User: The target is a DUF370 domain-containing protein from Clostridia bacterium.

Target sequence: MYLHIGNDESIPLREIIAIIDLDTVASSLPVQELLDIAQRNGKLVSPVGGSKPKSCIITDQKYYLSTISALTLARRVKQWGMDEEVFA

Starting binder: QNLPPIIIGGKERFKEQAKKFKKIIDKFEDDSEAFKEYVKERLKELGGDNSGFEKLIDELPDVKEIKAILEKFKPRNAFYVMLILQPLFLLPNQ

Advisor: Every structure and effect on binding described here comes from computation, not from experiment.

User: In the first round, what does the binder change R76->K do?

Advisor: It is predicted to be harmless. In helix 5, the arginine only grazes target A88, and the lysine only grazes target F87. The swap keeps the positive charge and seems to have little to disturb. The starting design remains the current lead.

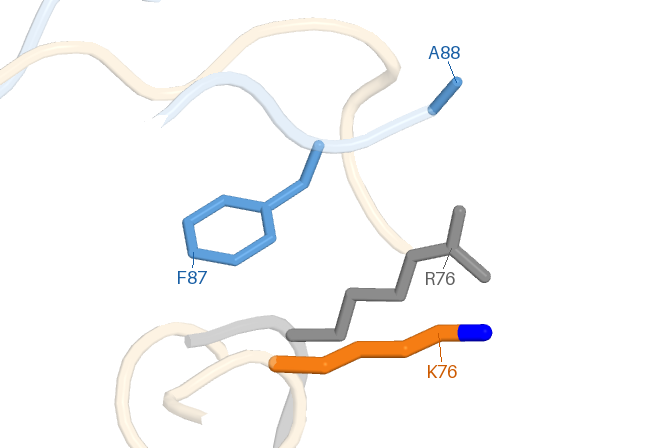
R76->K near target F87 and A88, with the old side chain gray, the new one orange and the target blue. The close-ups each come from a single predicted structure, whose polar contacts are dashed; the description keeps to bonds found in a majority of the models.

User: What about G9->W?

Advisor: The prediction is neutral, so G9 stays. In the binder's strand, tryptophan turns a glancing contact into packing against target I17 and A18. Binder F79 loses its contact with A18, however, so the gain may be offset.

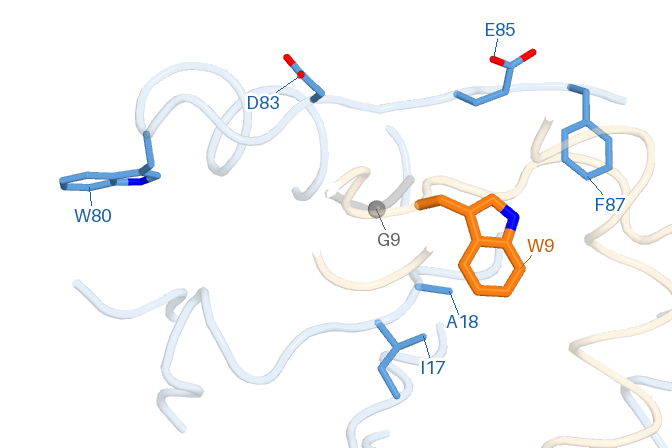
G9->W with target I17, A18, D83 and F87.

User: And G10->A, R76->L and L83->Y together?

Advisor: That combination is predicted to be harmful and is dropped. Binder G10 and R76 had only faint contacts, while L83 in helix 5 lay against target P30 and L34. Tyrosine might crowd that nonpolar patch, but the complex can no longer be modelled reliably, and no single change can be blamed.

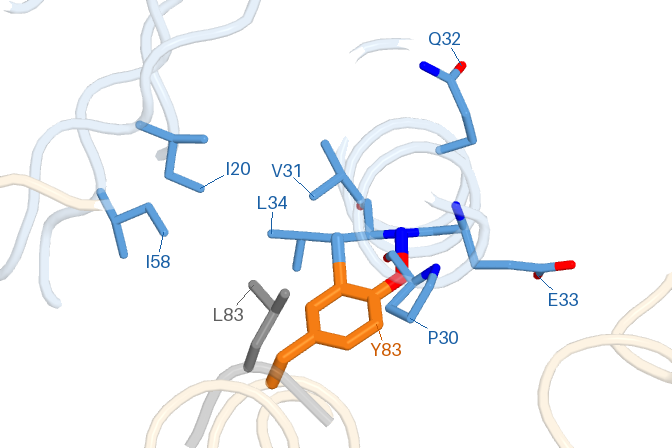
L83->Y with target I20, P30, L34 and I58.

User: How do I8->L and P87->L fare?

Advisor: They are predicted to be harmless, and the current lead stands. Binder I8 pairs its backbone with target I19 and touches I19 and A74. Leucine pairs with target I17 instead, nestling against I16, I19 and V77. In helix 5, binder L87 keeps the proline's contacts with target L34 and I37 and adds A38. Both surfaces seem to accept these nonpolar substitutes.

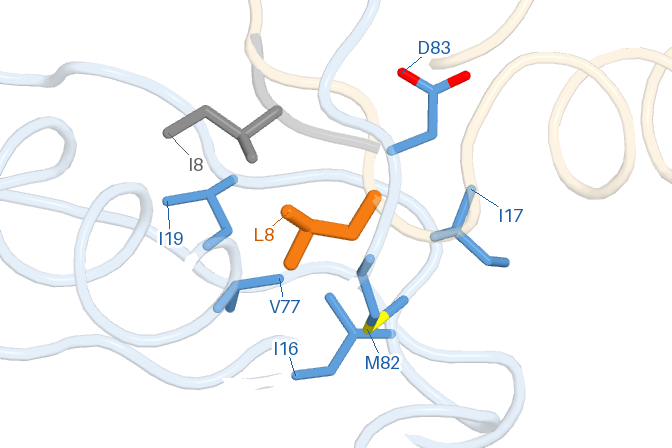
I8->L with target I16, I17, I19 and V77, the old binder overlaid on the new pose.

User: What happens with F89->L?

Advisor: This change is predicted to be helpful and enters the current lead. The phenylalanine in helix 5 only brushes target D60, and the leucine has no consistent contact, so any benefit is probably indirect. Binder Q86 now hydrogen-bonds to target Y63 instead of just resting against it, and binder F53 reaches target P30, although binder P87 loses its packing.

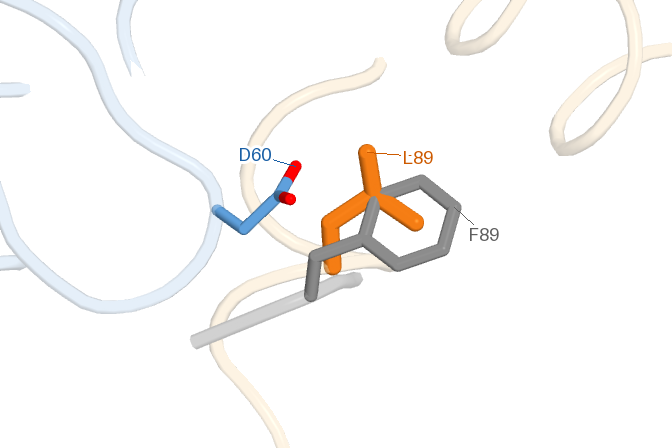
F89->L beside target D60.

User: What does F53->E do?

Advisor: The predicted effect is harmful, so F53 stays. Its ring, in helix 3, covers target P30, E33 and I37. Glutamate forms a salt bridge with target R40, but gives up P30 and brings negative charge close to target E33 and D36. Repulsion and lost nonpolar cover probably outweigh the new bridge.

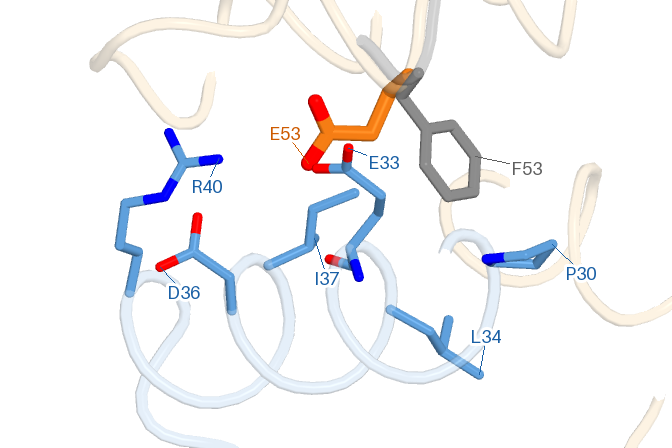
F53->E with target P30, E33, D36, I37 and R40.

User: And G47->F?

Advisor: It is predicted to be harmful and is discarded. This binder loop glycine hydrogen-bonds through its backbone to target R40. With phenylalanine, no dependable arrangement of the complex emerges. The loop may need glycine's small size or its unusual backbone angles.

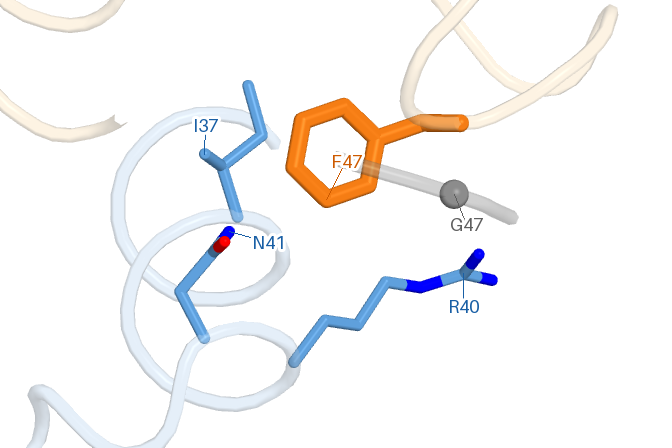
G47->F near target I37, R40 and N41.

User: What comes of Q17->I with P75->E?

Advisor: The pair is predicted to be helpful, and both join the current lead. Binder position 17, in helix 1, lies against the target's own I17 before and after, and isoleucine plausibly suits that greasy neighbor better. Loop residue 75 of the binder loosens its contact with target F87. The backbone pairing also shifts, joining binder P5 to target D21 and binder I7 to target I19. Neither change can be credited alone.

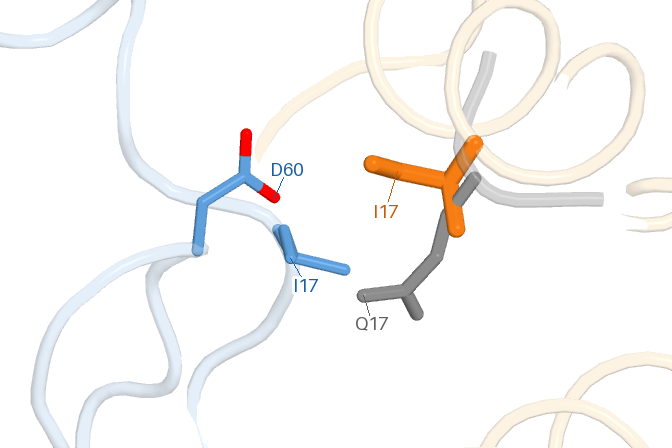
Q17->I with target I17 and D60.

User: How about E75->A and L90->I?

Advisor: Together they are predicted to be harmful, and neither is kept. Binder position 75 skims target F87 either way, while binder loop residue 90 keeps target Y63 and adds A38. Those contacts don't explain the decline. It may reflect backbone bonds lost elsewhere, from binder P5 to target D21 and binder I6 to target F87.

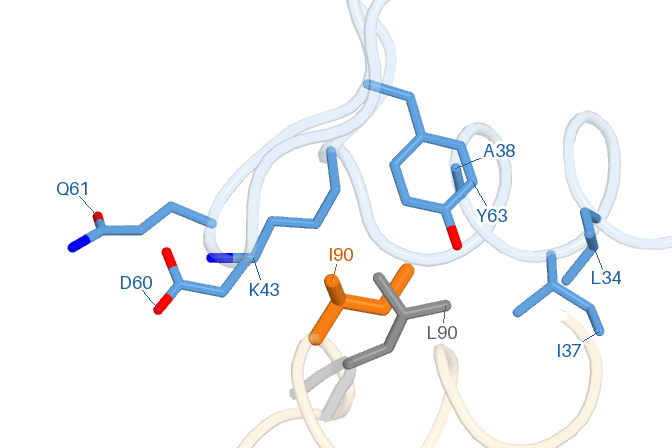
L90->I with target L34, A38, K43 and Y63.

User: What about P5->V with R76->I?

Advisor: This round is predicted to be very harmful, leaving the current lead in place. Binder P5 pairs with target D21 and rests against T24 and V25, whereas valine pairs with target F87. Binder R76 trades a hydrogen bond to the backbone of target A88 for isoleucine packing against F87. Binder I6 replaces I7 opposite target I19, suggesting that the strand slips out of its previous alignment. The blame can't be divided.

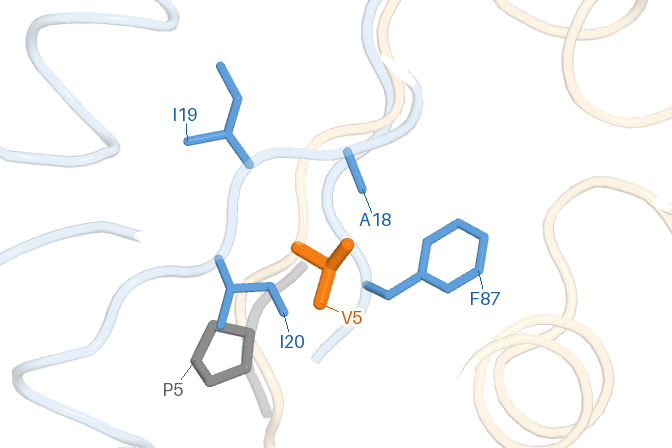
P5->V with target A18, I19, I20 and F87, the old binder overlaid on the new pose.

User: And G9->V with K74->T?

Advisor: The predicted outcome is harmful, so the pair is set aside. Where the binder's glycine made only light contact, valine settles against target I16, I19, V77 and M82 and pairs with I17. But threonine in the binder's loop loses the lysine's salt bridge to target E85. Binder K20 also loses its bridge to target D60, and binder K11 its backbone bond to target D83. These polar losses may outweigh the packing.

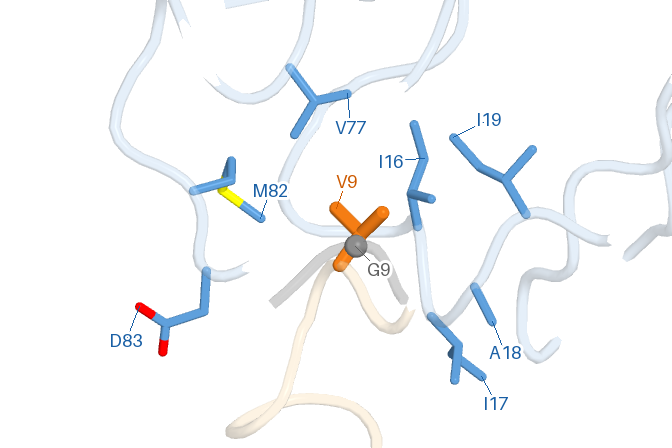
G9->V with target I16, I17, I19, V77 and M82.

User: What does P4->S do?

Advisor: It is predicted to be harmful and is not adopted. The binder's loop proline leans on target V25, while serine only brushes target F87 and A88. Binder P5 loses its pairing with target D21, and binder I6 switches from target F87 to I19. The cost may lie in this realignment more than in the lost side-chain contact.

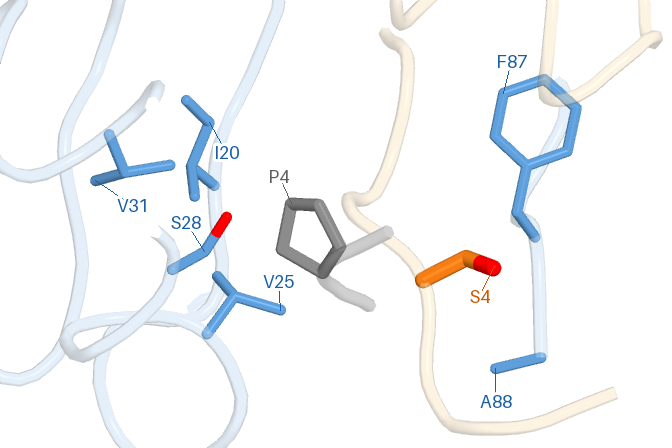
P4->S with target V25, F87 and A88.

User: And P4->G together with L91->K?

Advisor: These are predicted to be harmless, and the current lead is unchanged. Glycine also gives up close packing with target V25, suggesting that this proline contact is dispensable. This time binder P5 keeps its pairing with target D21. Binder loop residue 91 only skirts target N41 and K43, whether leucine or lysine.

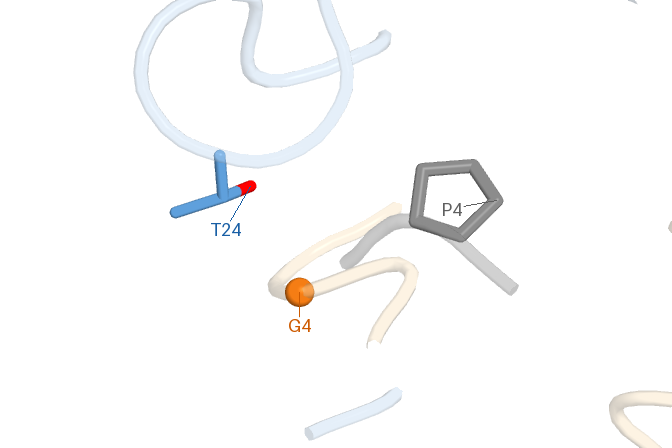
P4->G near target T24, the old binder overlaid on the new pose.

User: What happens with G9->V, G10->F and K74->T?

Advisor: The trio is predicted to be helpful, and all three enter the current lead. Binder G10 hardly engaged the target, but phenylalanine fills the nonpolar patch of target I16, I17, I19, V77 and M82 and pairs with I17. Binder V9 now pairs with target E85 and rests against F87, while binder T74 again lacks the salt bridge to E85. Binder I6 takes over from P5 opposite target D21.

The other two changes were predicted to be harmful without G10->F, so it makes the difference in this combination, probably by anchoring the strand with its large ring.

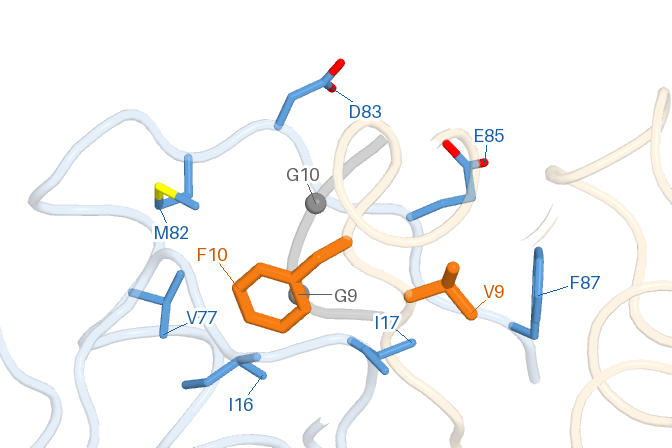
G10->F and G9->V with target I16, I17, V77, M82, E85 and F87.

User: How do V9->I and N50->S fare?

Advisor: The prediction calls them harmless, and they are not carried forward. Isoleucine preserves the valine's backbone bond to target E85 and its contact with F87, as suits a similar branched side chain. Serine in the binder's loop loses the asparagine's hydrogen bond to target R40 and only grazes E33, so that bond seems dispensable here.

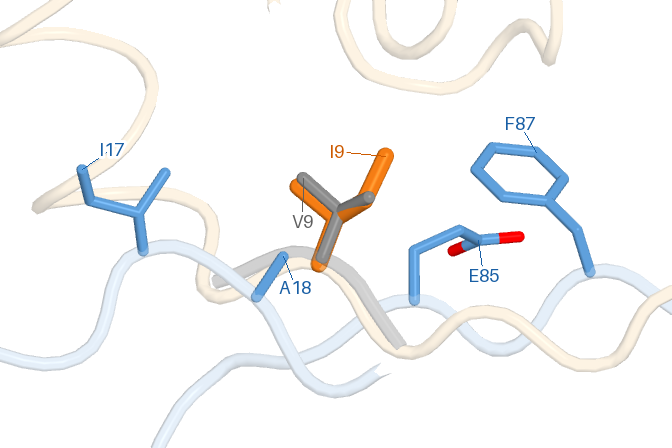
V9->I with target I17, A18, E85 and F87.

User: What about P5->G?

Advisor: It is predicted to be helpful and becomes part of the current lead. Glycine gives up the proline's packing against target V25, but binder L3 takes over that contact. Binder I6 gains a backbone hydrogen bond to target T24, and binder F10 reaches target A18. A more flexible loop may let these neighbors settle in.

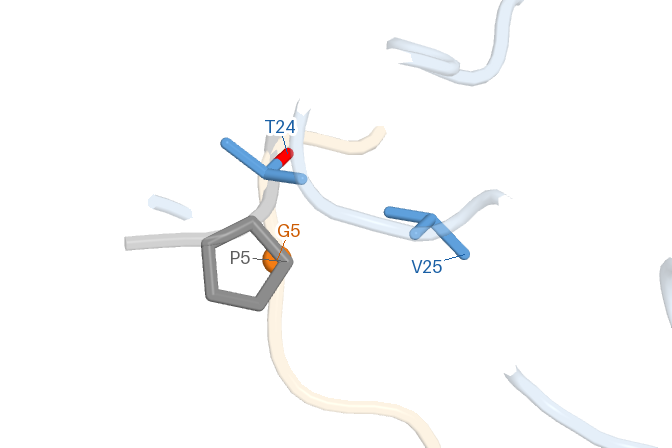
P5->G beside target T24 and V25.

User: Which design is best overall, and what does this target want?

Advisor: The best carries P5->G, G9->V, G10->F, Q17->I, K74->T, P75->E and F89->L. It is predicted to bind far better than the starting design, with a confidently modelled interface.

Final binder: QNLPGIIIVFKERFKEIAKKFKKIIDKFEDDSEAFKEYVKERLKELGGDNSGFEKLIDELPDVKEIKAILEKFTERNAFYVMLILQPLLLLPNQ

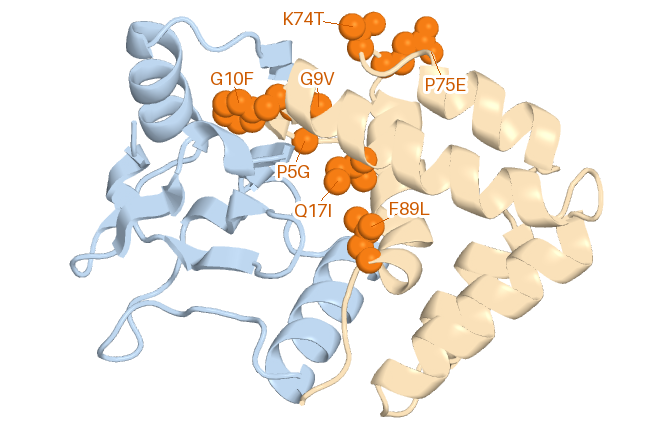
The final complex, with the target pale blue, the binder pale orange and side chains that differ from the start as orange spheres.

The predictions favor a binder strand that pairs on both sides: binder I6, I8 and F10 with target D21, I19 and I17, and binder I7, V9 and K11 with target F87, E85 and D83. Binder positions 6 to 9 suit aliphatic side chains, and position 10 a large aromatic against target I16, V77 and M82. Glycine is favored at position 5 in this setting.

The binder's helices supply further nonpolar cover, with F53, L56 and L83 over the patch of target L29, P30 and L34, and F79 against target A18, I20 and I58. In the final model, positive binder residues meet the target's acids, K11 at D83 and E85, and R13 and K20 at D60, although none is varied here.

The predictions argue against negative charge at binder position 53, bulk in place of G47, and serine at position 4. Changes near the strand are best judged by the whole alignment, since a new local contact can come at the cost of backbone pairing and salt bridges elsewhere.